Side-chain swaps in a nanobody against a bacterial ABM domain protein

The target was a small bacterial protein containing an ABM domain. Its binding site lay along a helix carrying both hydrophobic and charged side chains, together with the adjacent strands and a loop. The binder was a 113-residue nanobody. All structures and binding outcomes here were computed, and none was measured.

Target sequence: MSKVILKGYIIASDFDLAAVKKELAIHILLTRQEEGCLVFEVSQDKKNMNRFNVYEEFTSQEAFNAHQQRLTNTEWGKISSQLKKYYKISDNN

Starting nanobody: QVQLQESGGGLVQAGGSLRLSCAASGNIDDIYVIGWYRQAPGKEREFVAAISSEGQTAYADSVKGRFTISRDNAKNTVYLQMNSLKPEDTAVYYCASFLGTYWGQGTQVTVSS

A model of the two together, with the target as the first chain:
Amino acid sequence: MSKVILKGYIIASDFDLAAVKKELAIHILLTRQEEGCLVFEVSQDKKNMNRFNVYEEFTSQEAFNAHQQRLTNTEWGKISSQLKKYYKISDNN
Amino acid sequence: QVQLQESGGGLVQAGGSLRLSCAASGNIDDIYVIGWYRQAPGKEREFVAAISSEGQTAYADSVKGRFTISRDNAKNTVYLQMNSLKPEDTAVYYCASFLGTYWGQGTQVTVSS
Repeated sequence: MSKVILKGYIIASDFDLAAVKKELAIHILLTRQEEGCLVFEVSQDKKNMNRFNVYEEFTSQEAFNAHQQRLTNTEWGKISSQLKKYYKISDNN
Repeated sequence: QVQLQESGGGLVQAGGSLRLSCAASGNIDDIYVIGWYRQAPGKEREFVAAISSEGQTAYADSVKGRFTISRDNAKNTVYLQMNSLKPEDTAVYYCASFLGTYWGQGTQVTVSS
């Protein structure tokens, strides 16, 4: 089982904050319906309102790749392409 | 601050229907997704359904086809229409927002056989 784990955070400027809050909430709802999504947790940081902490688990690299491809056609995909993201991706072969 | 208030719970016979309401108040401009969760005694809280400000929905497999989530933006209220209720639907139902995680106090739904 090659589970894929993504952990990290996203930084949104004050200018982007409202759009990020909206589109990220919708993105969570849609991602949790994806086949192969085991965990999809995102929270706004309590001490830094511009930081969003992310933890994701997918059943396989294939599932993770499909998730990434879906993003290219979403409003979240458009907005997030310009955001600073600090992710660590690992898998358990 | 945001406050979420559930209502509409109660006792119903199997096969019956209930409609739950979740009224949102306060600074709700940042609330884009509201969901329903439920927790039966001795079990973990589980996702039931959620709806976005744009009308997109998601449902747990166990309720698909029986439950319908909707929202009335003029009243800032989200509804959960629960049809064909089963005893295993018995739980405290909570509404909650995504991200800025605000929770209601819960409303009891009891389905008798």

Numbering runs sequentially along each chain and follows no antibody scheme. At the start, CDR1 lay against target Lys21, Lys22, Ala25 and Ile26, with a salt bridge from binder Asp30 to Lys21. CDR2 reached target Lys22, Leu29 and Gln33, while CDR3 covered a hydrophobic patch around target Leu24 and Ile28. Every swap was in the nanobody, and each candidate was compared with the template, meaning the best design so far.

1. Val33Leu + Glu54Pro + Tyr59Phe. In CDR1, Val33 packed on target Ala25 and Ile26. In CDR2, Glu54 formed a salt bridge with target Lys22 but sat near the like-charged Glu23, and Tyr59 grazed target Gln33. The candidate ranked far lower, with no reliable binding pose. Leucine may have crowded the helix, or proline may have distorted CDR2, but the effects could not be separated.

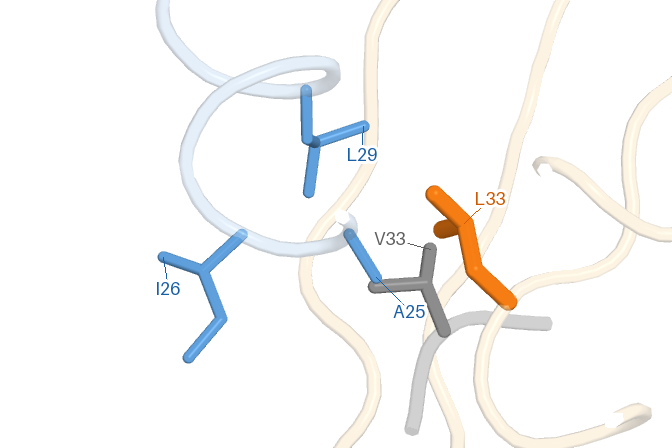
Val33Leu beside target Ala25, Ile26 and Leu29, with the old side chain gray, the new one orange and target residues blue. Here and below, any dashes link polar atoms that lie close in one sampled model; some don't hold up in repeat predictions, and the text doesn't count them.

2. Tyr32Ser. This CDR1 tyrosine rested on target Lys21 and Lys22. Predicted affinity was higher, and the candidate became the template. Ser32 still packed on Lys22 and added a hydrogen bond to its backbone, a plausible source of the gain. Elsewhere, binder Asp29 picked up target Ala18, while binder Ala58 lost target Leu29.

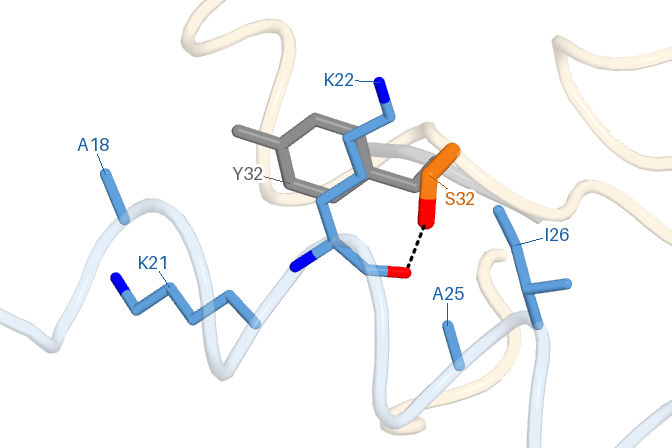
Tyr32Ser with target Ala18, Lys21, Lys22, Ala25 and Ile26.

3. Asp29Ala. In the new template, this CDR1 aspartate packed against target Ala18 and Lys21. The swap was expected to reduce affinity sharply. Ala29 made no lasting contact, although binder Ala58 regained target Leu29. This pose may have depended on the aspartate's reach, or on its negative charge near the lysine.

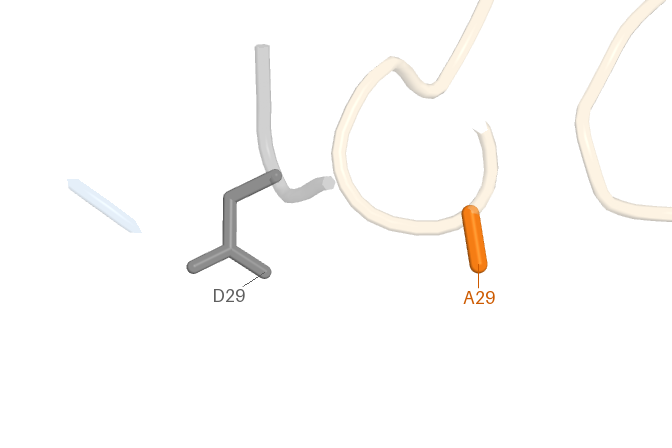
Asp29Ala, with the old binder overlaid on the new pose and no target residue near enough to draw.

4. Val33Lys + Ser52Ile + Leu99Ser. Val33 sat on target Ala25, Ile26 and Leu29, and Ser52 in CDR2 brushed the last two. Leu99 in CDR3 packed among target Lys21, Leu24, Val42 and Phe52. The candidate was far inferior by the score and could not be placed with confidence. Putting charged and polar side chains in place of two hydrophobic contacts was a likely cause, though the bulk of Ile52 could also have contributed.

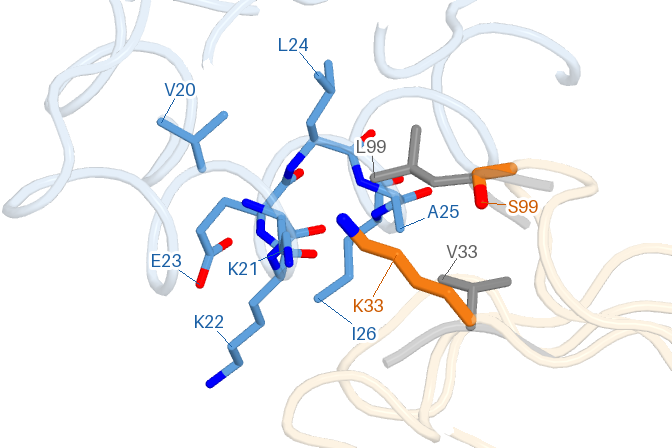
Leu99Ser and Val33Lys on the earlier design's pose, along target Val20 through Ile26.

5. Gln56Leu + Ala58Gly + Phe98Ile + Thr101Val. In CDR2, Gln56 touched target Leu30 and Ala58 touched target Gln33. In CDR3, Phe98 lay on target Ile28 and Leu29, while Thr101 had no stable contact. This set ranked higher and became the template. Leu56 covered both target Leu29 and Leu30, Ile98 added Ala25 to the old ring's contacts, and Val101 packed on target Gln44. Gly58 only skimmed the surface.

The framework joined in too: binder Tyr37 hydrogen-bonded to target Arg32, and binder Phe47 packed against that arginine. The backbone of binder Tyr59 bonded to target Gln33. Meanwhile, binder Asp29 left target Ala18, Val33 left target Leu29, and Glu54 moved clear of target Glu23. Better coverage of the helix's hydrophobic face probably helped, but no single swap could take the credit.

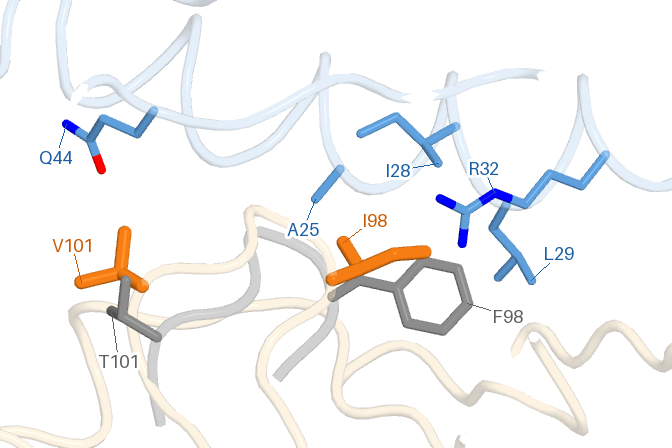
Phe98Ile and Thr101Val with target Ala25, Ile28, Leu29, Arg32 and Gln44.

6. Tyr59Thr. Tyr59 hydrogen-bonded to target Gln33 through its backbone. Predicted affinity was essentially unchanged, so the template stayed. Thr59 made the same bond, which suggested that the ring had added little.

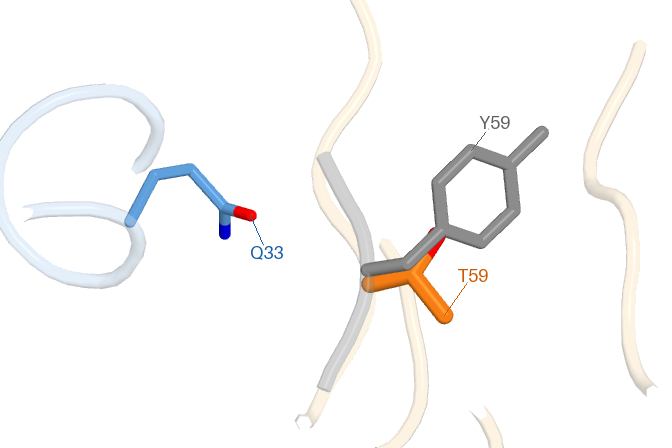
Tyr59Thr next to target Gln33.

7. Val33Ile + Gly58Leu + Ile98Met + Leu99Asp. Val33 contacted target Ala25 and Ile26, Gly58 skimmed target Leu29 and Gln33, and Ile98 lay across target Ala25, Ile28 and Leu29. Leu99 packed on target Lys21 and Leu24 and shared a backbone-to-backbone hydrogen bond with Gln44. The candidate ranked much lower, and no dependable complex emerged. Burying an aspartate beside target Leu24 would probably be costly, though any of the other swaps might have spoiled the fit.

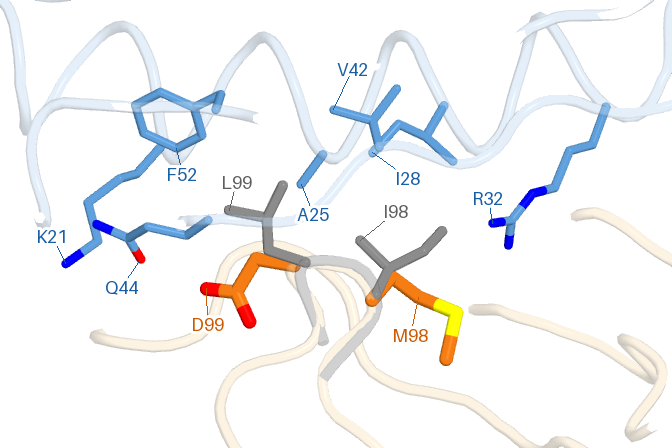
Leu99Asp and Ile98Met on the earlier design's pose, near target Lys21, Ala25, Ile28, Val42 and Phe52.

8. Glu54Asp. Glu54 still held its salt bridge to target Lys22. The candidate was level with the template by the score and was not adopted. The shorter aspartate made no persistent contact, so the bridge apparently contributed little, as is common for ion pairs exposed to water.

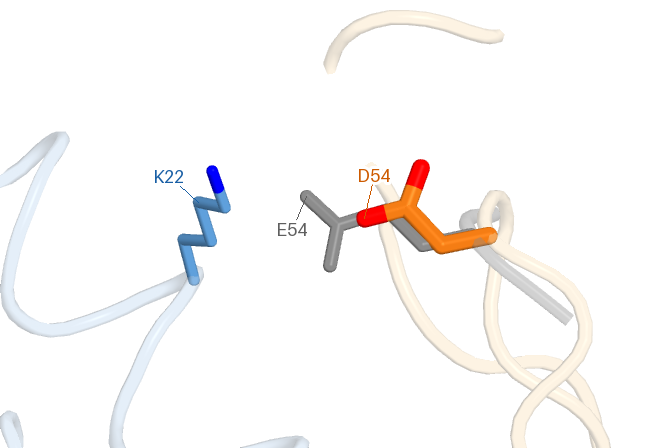
Glu54Asp near target Lys22.

9. Leu56Ile. Leu56 spanned target Leu29 and Leu30. The ranking hardly moved, and leucine was retained. Ile56 kept only Leu29, while binder Leu99 gained target Phe52. Either the changes offset each other or an aliphatic contact with Leu29 was enough.

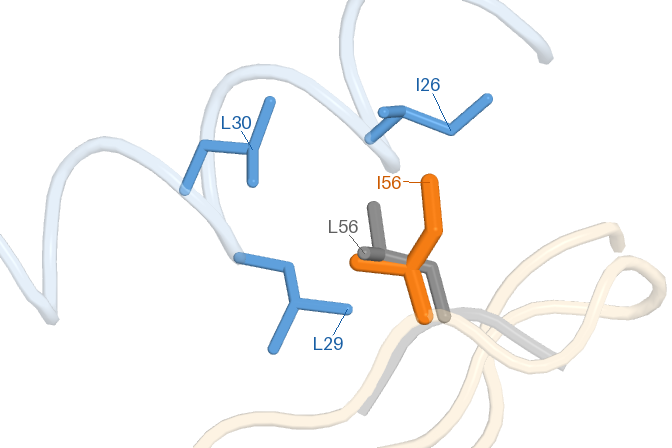
Leu56Ile with target Ile26, Leu29 and Leu30.

10. Ser32Arg + Ser52Gln + Glu54Tyr + Leu99Val. Ser32 packed on target Lys22, Glu54 paired with that lysine, and Ser52 lightly touched target Leu29. Leu99 contacted target Lys21, Leu24 and Gln44. Predicted affinity fell steeply, and the pose was unresolved. Adding a positive charge near the target's lysines while removing a negative one may have caused repulsion, and valine may have been too short for Leu99's niche.

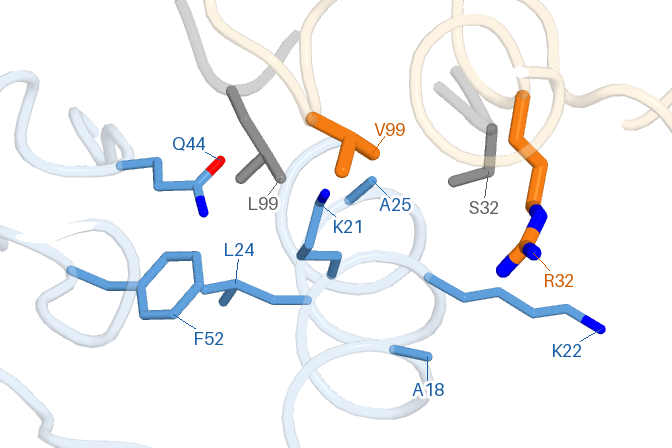
Leu99Val and Ser32Arg on the earlier design's pose, near target Lys21, Lys22, Leu24, Gln44 and Phe52.

11. Ile98Val. Ile98 covered target Ala25, Ile28 and Leu29. The candidate was inferior by the score. Val98 reached only Ala25, and a new contact between binder Leu99 and target Phe52 did not compensate. Isoleucine's extra carbon seemed necessary to span the patch.

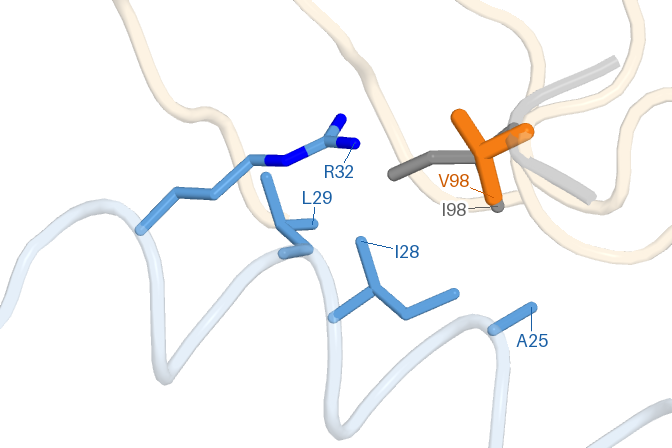
Ile98Val facing target Ala25, Ile28, Leu29 and Arg32.

12. Asp29Ala + Ser32Trp + Tyr59Thr. Asp29 by now had no stable contact, Ser32 packed on target Lys22, and Tyr59 made its backbone bond to target Gln33. Together these swaps were expected to enhance affinity, and all three entered the template. Ala29 stayed free, Trp32 packed on Lys22, and Thr59 kept the bond.

The contact partners were unchanged, so they did not explain the gain. A broad indole against the lysine's hydrocarbon stem may have helped, but that swap was never tested alone. Asp29Ala, so costly in candidate 3, was perhaps tolerated because the aspartate had already left the interface.

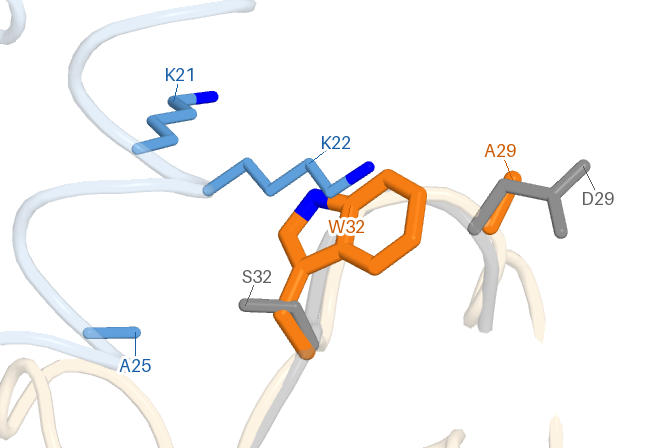
Ser32Trp and Asp29Ala with target Lys21, Lys22 and Ala25.

13. Leu56Phe + Thr59Ser + Ile98Leu. Leu56 lay on target Leu29 and Leu30, Thr59 bonded through its backbone to target Gln33, and Ile98 covered target Ala25, Ile28 and Leu29. The candidate ranked far below the template and lacked a trustworthy pose. Positions 56 and 98 both stayed hydrophobic, so altered shape was a reasonable suspect.

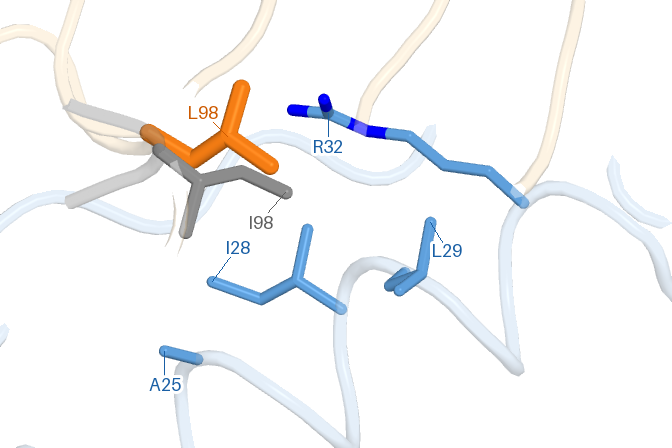
Ile98Leu on the earlier design's pose, with target Ala25, Ile28, Leu29 and Arg32.

14. Ala50Thr + Leu56Glu + Thr59Ser. Ala50 in CDR2 just reached target Leu29, Leu56 packed on that residue and Leu30, and Thr59 held the bond to target Gln33. A large reduction in affinity was predicted, with no settled binding mode. A carboxylate would be a poor partner for two leucines, and threonine may have crowded position 50.

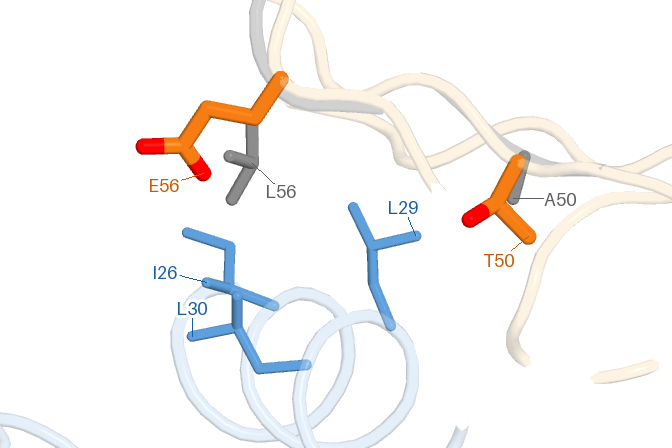
Leu56Glu and Ala50Thr on the earlier design's pose, beside target Ile26, Leu29 and Leu30.

15. Ile98Leu. The isoleucine lying on target Ala25, Ile28 and Leu29 was this time the only residue changed. The result was far inferior by the score. Leu98 kept Ile28 and Leu29 but lost Ala25. That seemed a small change for so large a drop, and it suggested that isoleucine's branching close to the backbone mattered to the fit. This swap alone could have accounted for candidate 13.

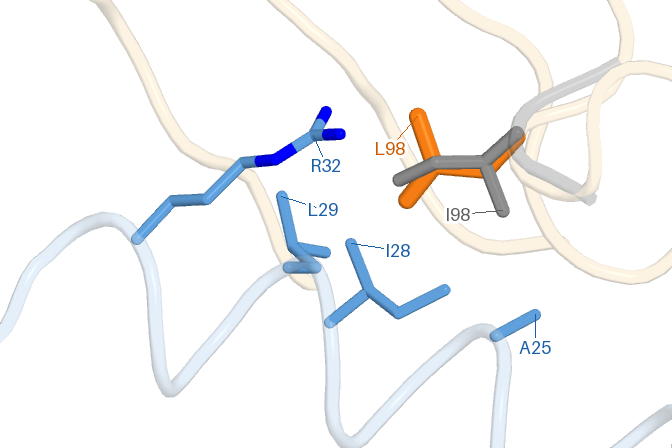
Ile98Leu against target Ala25, Ile28, Leu29 and Arg32.

16. Val33Leu + Glu54Tyr + Gly58Pro + Leu99Phe. Val33 packed on target Ala25 and Ile26, Glu54 no longer had a regular partner, and Gly58 grazed target Leu29 and Gln33. Leu99 packed on target Lys21, Leu24 and Ala25, with its backbone bonded to Gln44. Predicted affinity was much lower, and the pose was too uncertain to read. Larger side chains at 33 and 99 may have overfilled their spaces, or proline may have strained the backbone.

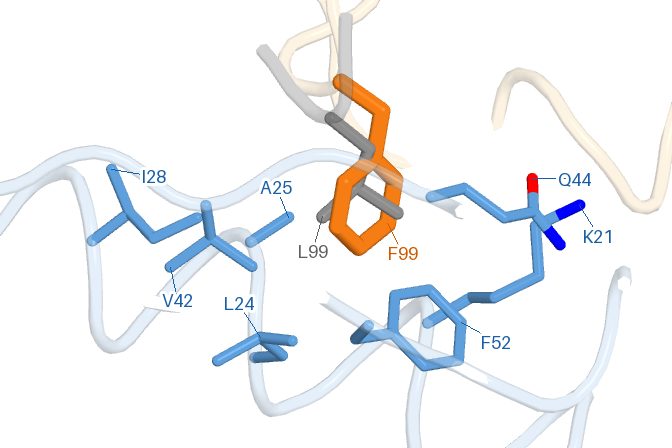
Leu99Phe among target Lys21, Leu24, Ala25, Ile28, Val42, Gln44 and Phe52.

17. Ala50Leu + Leu56Phe + Thr59Gln. Ala50 had a glancing contact with target Leu29, Leu56 covered that residue and Leu30, and Thr59 kept its backbone bond to target Gln33. This candidate ranked far lower, without a credible docked position. All three side chains grew, so crowding around target Leu29 was possible, though no one swap could be blamed.

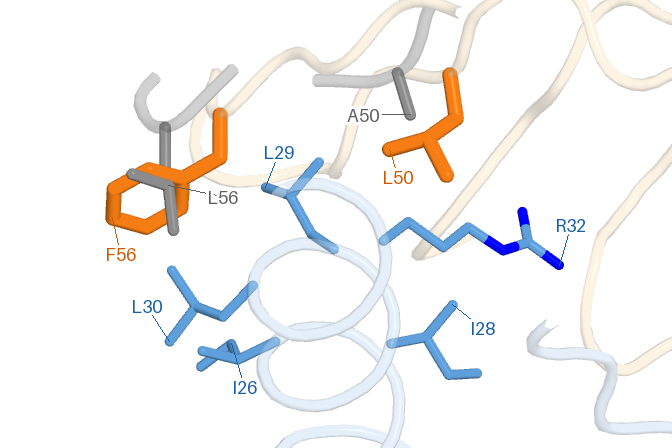
Leu56Phe and Ala50Leu with target Ile26, Ile28, Leu29, Leu30 and Arg32.

Candidate 12 was the best design overall. It ranked far higher than the starting nanobody and had a confidently predicted interface. Relative to the start, it carried Asp29Ala + Tyr32Trp + Gln56Leu + Ala58Gly + Tyr59Thr + Phe98Ile + Thr101Val.

Final nanobody: QVQLQESGGGLVQAGGSLRLSCAASGNIADIWVIGWYRQAPGKEREFVAAISSEGLTGTADSVKGRFTISRDNAKNTVYLQMNSLKPEDTAVYYCASILGVYWGQGTQVTVSS

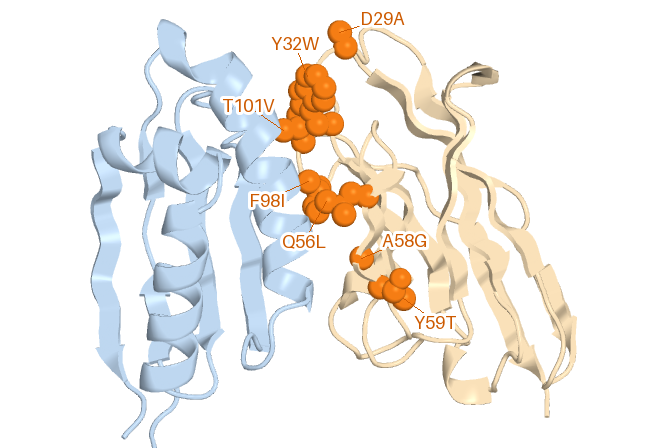
The whole final complex, with the target pale blue, the binder pale orange and the side chains that differ from the start shown as orange spheres.

For this target, the predictions favored closely fitted aliphatic side chains along the helix. The clearest preference was for binder Ile98 across target Ala25, Ile28 and Leu29, where valine was worse and leucine far worse. Binder position 56 accepted leucine or isoleucine against target Leu29. Binder Val33, on target Ala25 and Ile26, and binder Leu99, beside target Leu24, also looked worth keeping, although they were only ever replaced alongside other swaps.

Around that core, the favored model paired binder Asp30 with target Lys21, laid Trp32 on target Lys22, set Tyr37 and Phe47 against target Arg32, and packed Val101 on target Gln44. Backbone hydrogen bonds ran from binder position 59, as either tyrosine or threonine, to target Gln33, and from Leu99 to target Gln44. The salt bridge from binder position 54 appeared dispensable.

The predictions disfavored combinations that put charge on the hydrophobic face, enlarged binder positions 50 or 52, or introduced proline into CDR2. They also cautioned against treating swaps between similar hydrophobic residues as safe, and against assuming that a swap would behave the same way in a different template.